# Editing a minibinder against a cupin domain

The target is a cupin domain-containing protein from Actinomycetes.

Target sequence: MVMSTNAVETLRYTKIETTADGGSAFVDGRIELSVREVATGVIPQAVGELASGGALFVRSGEFDSAPHTAPARQWVVMLRGSVEVTVTSGEKRVFAPGDLLLAADVDGLGHRTATLGDPPFEALYIAAPEEASAPAVPE

Starting binder sequence: MKKYFVDASKEEQKKYFTIMENLREELAELLENGASPEEIEAQRKKQREALKEWRKEYPIFFL

Predicted starting complex, target first:
Amino acid sequence: MVMSTNAVETLRYTKIETTADGGSAFVDGRIELSVREVATGVIPQAVGELASGGALFVRSGEFDSAPHTAPARQWVVMLRGSVEVTVTSGEKRVFAPGDLLLAADVDGLGHRTATLGDPPFEALYIAAPEEASAPAVPE
Amino acid sequence: MKKYFVDASKEEQKKYFTIMENLREELAELLENGASPEEIEAQRKKQREALKEWRKEYPIFFL
Repeated sequence: MVMSTNAVETLRYTKIETTADGGSAFVDGRIELSVREVATGVIPQAVGELASGGALFVRSGEFDSAPHTAPARQWVVMLRGSVEVTVTSGEKRVFAPGDLLLAADVDGLGHRTATLGDPPFEALYIAAPEEASAPAVPE
Repeated sequence: MKKYFVDASKEEQKKYFTIMENLREELAELLENGASPEEIEAQRKKQREALKEWRKEYPIFFL
């Protein structure tokens, strides 16, 4: 199979950030991926680096949180089950398995998260340092 | 020193949630009372400074 995409593929994510008025909002983000041969004889793959620290896998039952801020800037990857996040405007987004979220509202009024459907709910939480920017793909 | 917040005692975890909830409620009150942009930013900084102290002890910190 021939990869027909150019060298610029993207991984889309949703960011939660604090707005100037102290509220929270969703912002659409993307990470550039480089198509490269990762090993001899392996079909080329689109690769991106996430600036990251430690990670934690979490399995939980149902929950519906009170409003809260992110305790740290962190990636959240849903692995099983879905959650609905509500920001201060009342806007809601659903994050299903495979979706990537950057929780970055470390101050402000925060957001609310509720599970959708039946347990268990599973996610990877990956620390995202403040100084991290786009992966090492030049602009 | 503990690296993960999930390994903190229940008392320490409750302290975190109580402190951060109180700070968030303080901001909500400021907004309700028509606080200036400067007052809002000062309160947001207060939240970030409080969180910085928690992150010293729990650099891997998830909710």

Every structure and binding outcome here is a computational prediction, and none has been measured.

## Mutant 1: Y16F/L51I

In the binder's first helix, Y16 grazes target P71, while L51 in the second rests against target P71 and V106. What does Y16F/L51I do?

Prediction: The pair is strongly deleterious. F16 makes no lasting contact, I51 keeps only V106, and binder R55 leaves target A72. Thinner coverage around P71 may be the cost, though neither edit can be blamed alone.

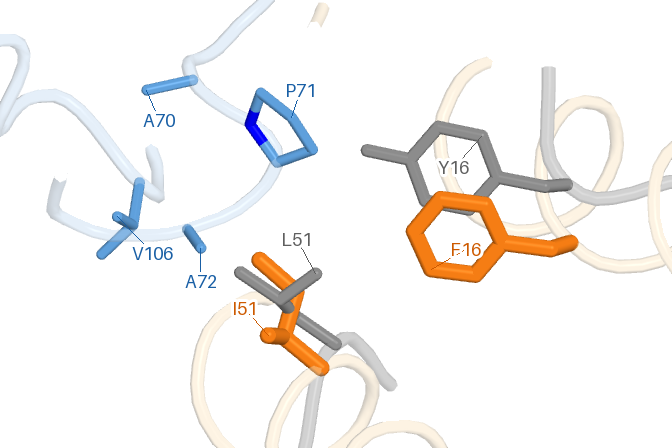
Y16F/L51I near target P71, A72 and V106, with old side chains gray, new ones orange and target residues blue. The close-ups each come from a single predicted structure, whose polar contacts are dashed; a bond that most other predictions lack is treated as absent in the text.

## Mutant 2: L31V/R55Q

Binder L31, in the first helix, touches target L109, and R55, in the second, touches target A72. How does L31V/R55Q compare with the start?

Prediction: It comes out ahead and becomes the parent sequence. V31 only brushes target D21 and L109, as Q55 does P71 and A72. Binder R24 moves its hydrogen bond from the backbone of target P67 to that of L109. These contacts do not clearly explain the gain.

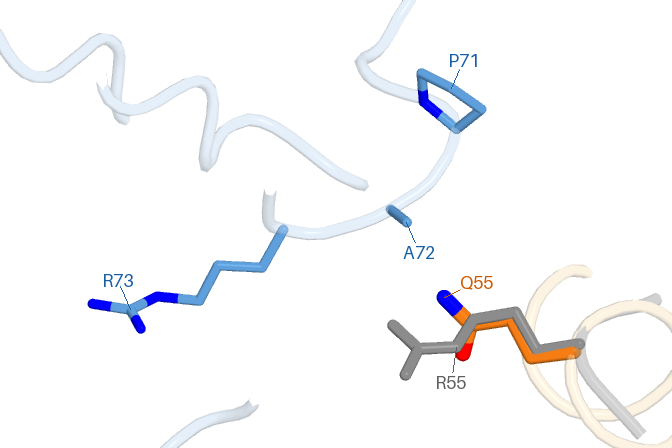
R55Q beside target P71, A72 and R73.

## Mutant 3: R48Y

R48, in the binder's second helix, lies against target D107 and forms a salt bridge with it. What follows from R48Y?

Prediction: Computed affinity falls. Y48 meets target V106 instead, and binder L63 loses its packing with target Y125. An uncharged ring probably cannot make up for the missing salt bridge.

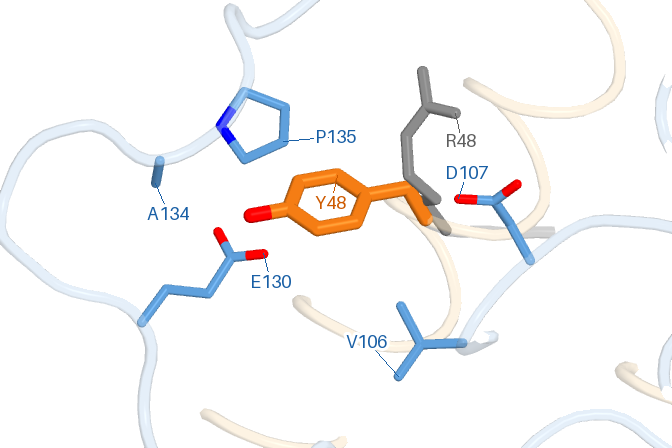
R48Y with target V106 and D107.

## Mutant 4: Q47M/Q55R

In the binder's second helix, Q47 contacts target D107 and G108 and hydrogen bonds to the G108 backbone, while Q55 skims target P71 and A72. Where does Q47M/Q55R land?

Prediction: It falls far behind the parent sequence. M47 keeps both neighbors, but its side chain cannot donate the hydrogen bond. R55 touches as lightly as Q55 did. The lost bond is a plausible cause, although the edits are not separated.

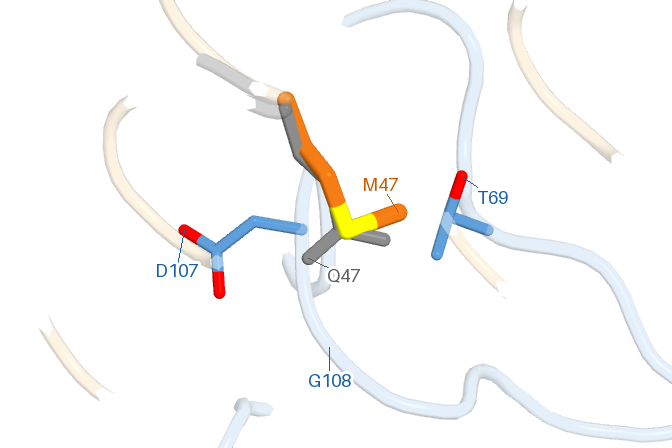
Q47M next to target T69, D107 and G108.

## Mutant 5: R24V/F62L

R24, in the binder's first helix, touches target P67 and L109 and hydrogen bonds to the L109 backbone. F62, in the binder's tail, meets target P71 and bonds through its backbone to Q74. How does R24V/F62L fare?

Prediction: It is expected to bind more weakly. V24 retains only its packing with L109, and L62 trades P71 and Q74 for target Y125. Each position gives up a hydrogen bond, so either could contribute.

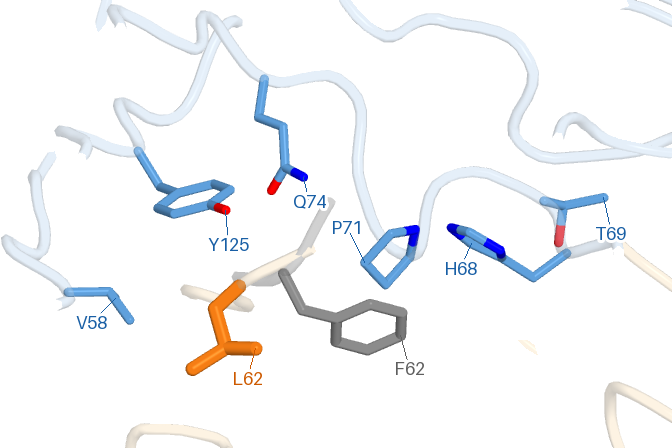
F62L among target H68, P71, Q74 and Y125.

## Mutant 6: L63G

The binder's last residue, L63, nestles against target T113 and Y125, and its backbone hydrogen bonds to target H68. What is the effect of L63G?

Prediction: Modelled affinity drops sharply. The binder shifts, and G63 holds only a backbone hydrogen bond to T113. Glycine offers no side chain and adds flexibility, which probably removes an anchor for the tail.

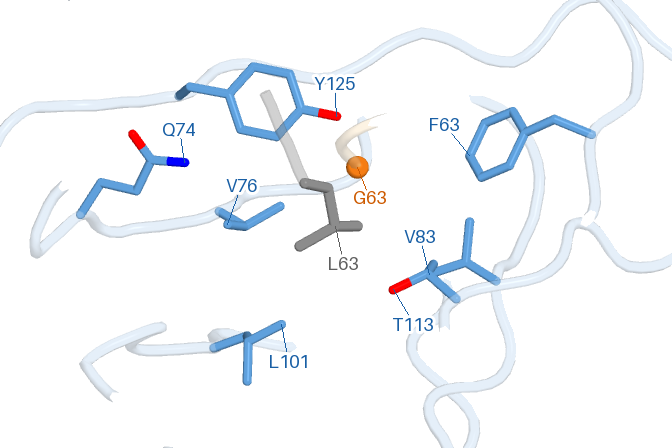
L63G amid target V76, L101, T113 and Y125.

## Mutant 7: L27G

L27, in the binder's first helix, covers target G108 and L109. What happens with L27G?

Prediction: The edit is strongly deleterious. G27 scarcely reaches L109. Binder V31 now leans on L109 and binder R44 gains a hydrogen bond to the target T19 backbone, but these do not compensate. Glycine likely both strips away hydrophobic surface and loosens the helix.

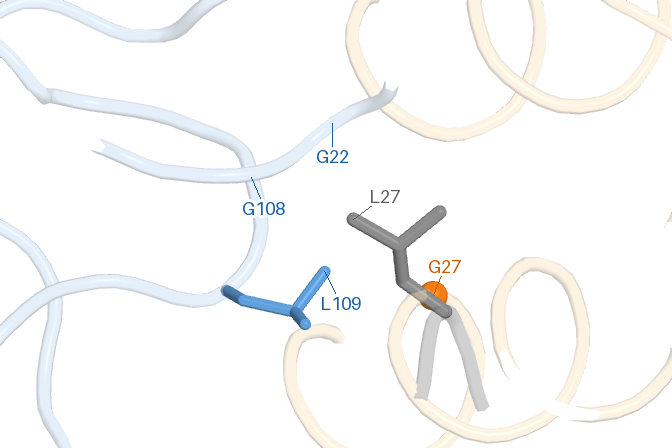
L27G facing target G22, G108 and L109.

## Mutant 8: R24E/F62Y

Binder R24 contacts target P67 and L109, bonding to the L109 backbone, and binder F62 contacts target P71 and Q74. What about R24E/F62Y?

Prediction: It comes out far behind, with no reliable binding arrangement from which to read contacts. Glutamate cannot replace arginine as a hydrogen bond donor, and tyrosine adds a hydroxyl that needs room, but both explanations are conjecture.

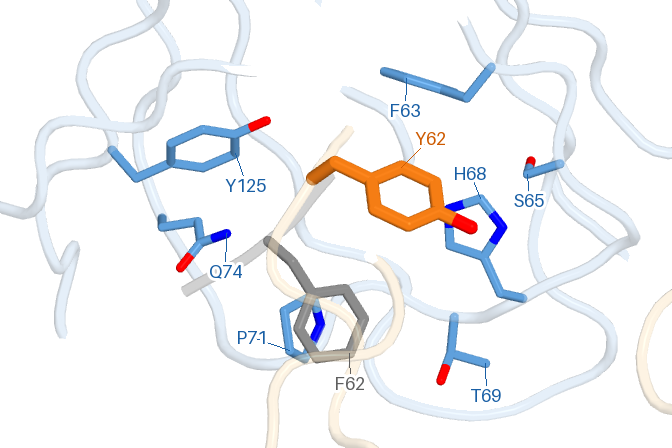
F62Y near target H68, P71, Q74 and Y125.

## Mutant 9: P59R

P59, in the binder's tail, has no persistent contact with the target. What does P59R do?

Prediction: The edit is beneficial and joins L31V/R55Q in the parent sequence. R59 itself just grazes target G54. Elsewhere, binder Y4 and R44 gain hydrogen bonds to the backbones of target A55 and T19, respectively, and binder F61 gains contact with A55. Removing proline's rigid ring may let the tail settle more closely.

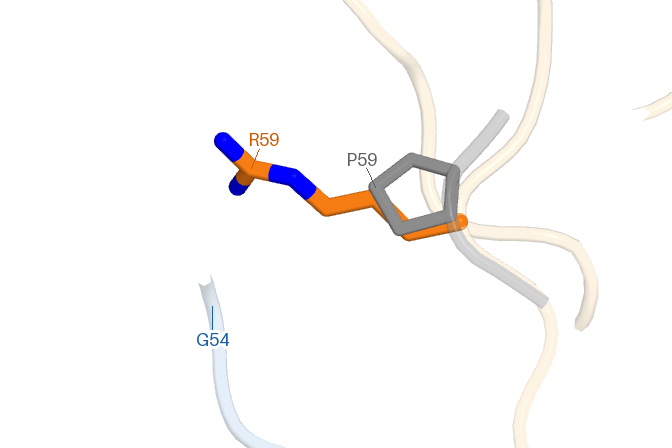
P59R beside target G54.

## Mutant 10: I40W

I40, in the binder's second helix, sits against target D21. How does the target respond to I40W?

Prediction: Binding is computed to be weaker. W40 still touches D21 and finds no new partner, while the backbone of binder L63 loses its hydrogen bond to target Y125. The bulky ring may nudge the binder, though the local contacts leave this unexplained.

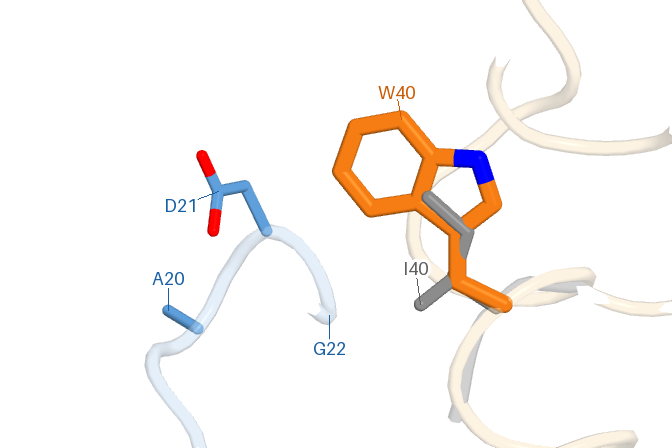
I40W against target A20, D21 and G22.

## Mutant 11: R48L/F61W

Binder R48 forms a salt bridge with target D107, and F61 in the tail spreads over target A55, L56, Y125, I126 and A127. What comes of R48L/F61W?

Prediction: The pair is deleterious. L48 only skims target V106 and D107, and W61 touches target L56, V58 and Y125. Binder R59 gains a hydrogen bond to target G54, but binder Y4 and L63 lose theirs to A55 and Y125. As with R48Y, the missing salt bridge is a suspect, though tryptophan may share the blame.

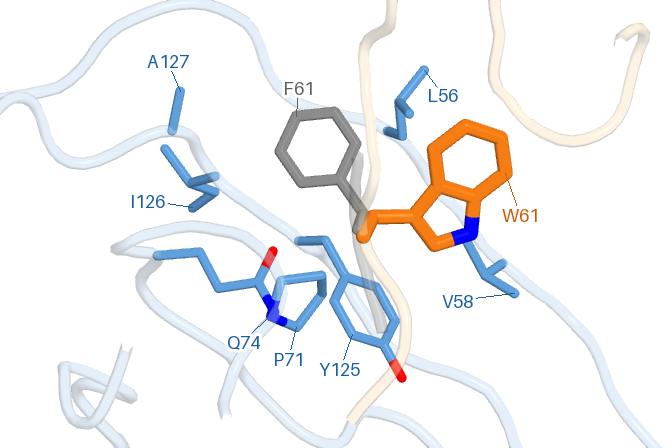
F61W among target L56, V58, Y125, I126 and A127.

## Mutant 12: Y16Q

Y16, in the binder's first helix, makes only glancing contact with target P71. What does Y16Q change?

Prediction: Expected affinity falls steeply. The binder adopts a different pose, and Q16 has no stable target contact. So light a touch hardly explains the loss. Tyrosine may instead support the binder's own shape, which would also fit Y16F/L51I.

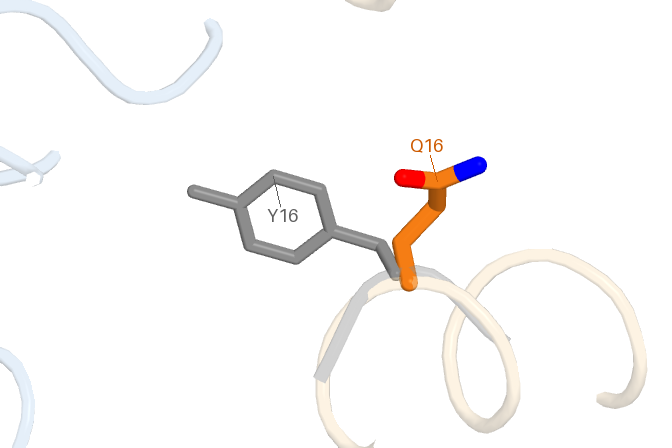
Y16Q, with the old binder laid onto the new pose and no target residue near enough to draw.

## Mutant 13: V31R/Q55I

Binder V31 brushes target D21 and L109, and in the current parent sequence Q55 hydrogen bonds to the target P71 backbone. How does V31R/Q55I perform?

Prediction: It trails by a wide margin, and no trustworthy pose emerges. Isoleucine cannot make glutamine's hydrogen bond, and arginine may fit poorly where leucine and valine are accommodated. Neither idea can be checked here.

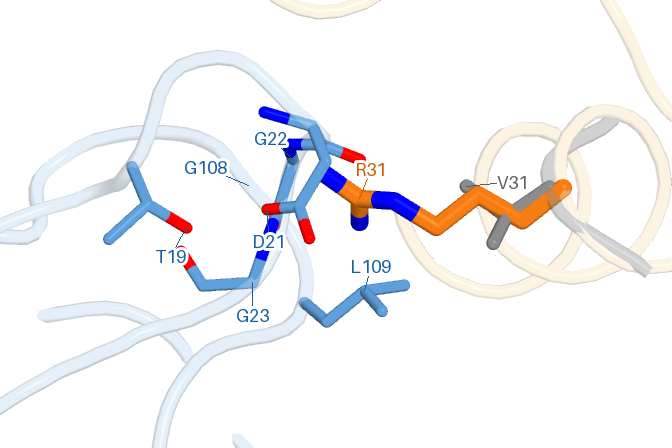
V31R near target D21, G22 and L109, with the mutant laid onto the earlier design's pose.

## Mutant 14: I40V/I60Q

Binder I40 meets target D21, and I60 in the tail rests on target P71. What is the result of I40V/I60Q?

Prediction: It is expected to bind much more weakly, in a shifted pose. V40 only grazes target A20, D21 and G22. Q60 touches target A127 and hydrogen bonds to the Y125 backbone. Binder F62 gains target V58 and Y125, but binder F61 leaves A55 and L56, and binder Y4 loses its bond to A55. A displaced tail may be the problem, whichever edit causes it.

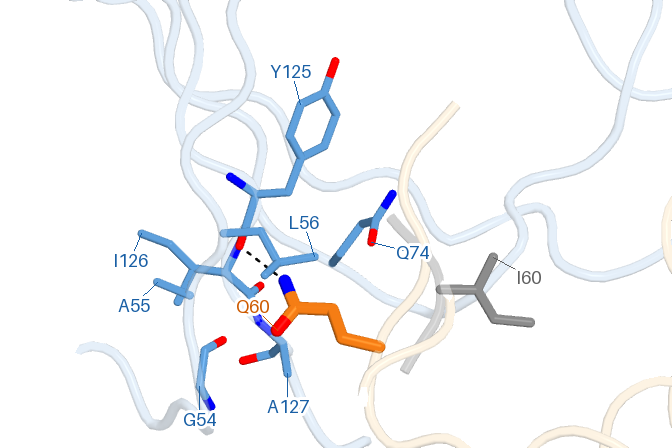
I60Q near target L56, Y125, I126 and A127.

## Mutant 15: L63M

Binder L63 now sits among target V76, L101, T113 and Y125, with backbone hydrogen bonds to target H68, H111, T113 and Y125. What does L63M bring?

Prediction: The edit is neutral and is not carried forward. M63 gains target F63, M78 and V83, while giving up L101 and the bond to Y125. Together with L63G, this suggests a pocket that needs hydrophobic filling but accepts more than one shape.

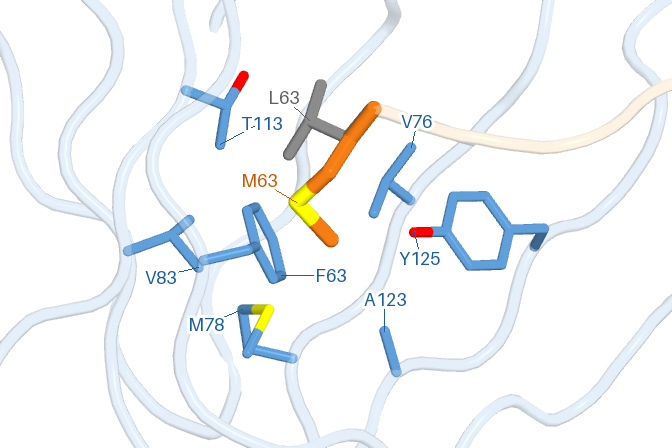
Binder edit L63M among target F63, V76, M78, V83 and Y125.

## Mutant 16: L51F

L51, in the binder's second helix, lies against target P71 and V106. How does L51F turn out?

Prediction: Modelled affinity declines. F51 keeps both contacts and, like binder Q55, gains target A72. However, binder Y4 and F61 lose their contacts with target A55, and binder V6 leaves target L56. Considering L51I as well, leucine's shape may best seat the binder across both patches.

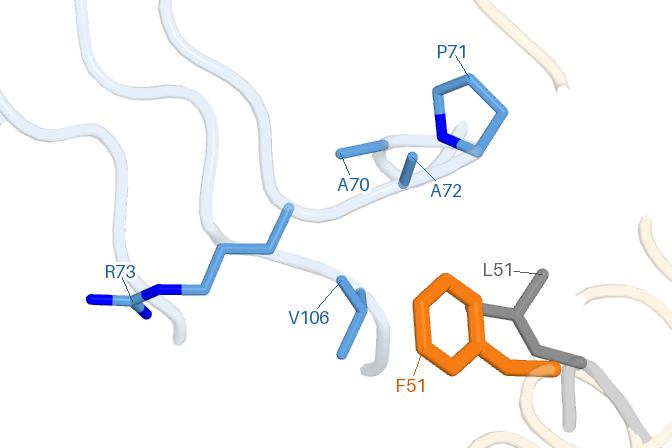
L51F beside target P71, A72 and V106.

## What this target wants

The best design is mutant 9, which carries L31V/R55Q/P59R. It is predicted to bind far more tightly than the start, with a confidently modelled interface.

Final binder sequence: MKKYFVDASKEEQKKYFTIMENLREELAELVENGASPEEIEAQRKKQREALKEWQKEYRIFFL

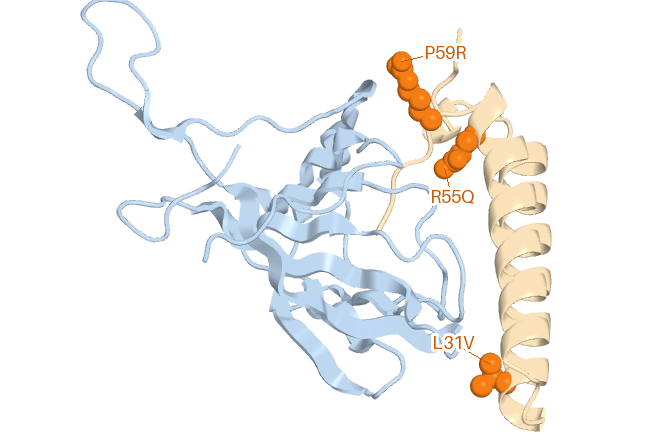
The final complex, with the target pale blue, the binder pale orange and side chains that differ from the start as orange spheres.

The predictions favor a hydrophobic binder tail. Leucine or methionine at 63 fills the pocket by target V76, T113 and Y125 while its backbone makes hydrogen bonds. I60 and F62 cover target P71, and F61 lies by target L56 and Y125, though these three are edited only in pairs. Arginine is preferred to proline at 59.

On the binder's helices, the predictions favor leucine at 27 against target G108 and L109, leucine at 51 against target P71 and V106, and isoleucine at 40 by target D21. Binder R44 and R48 pair with target D107. Binder R24, Q47 and Q55 hydrogen bond to the target's backbone, although their individual worth is not isolated, and V31 is favored only in company with Q55.

The modelled results argue against glycine at binder positions 27 and 63, large rings at 40 and 51, and losing the charge at 48. They also favor keeping binder Y16, despite how little it touches the target.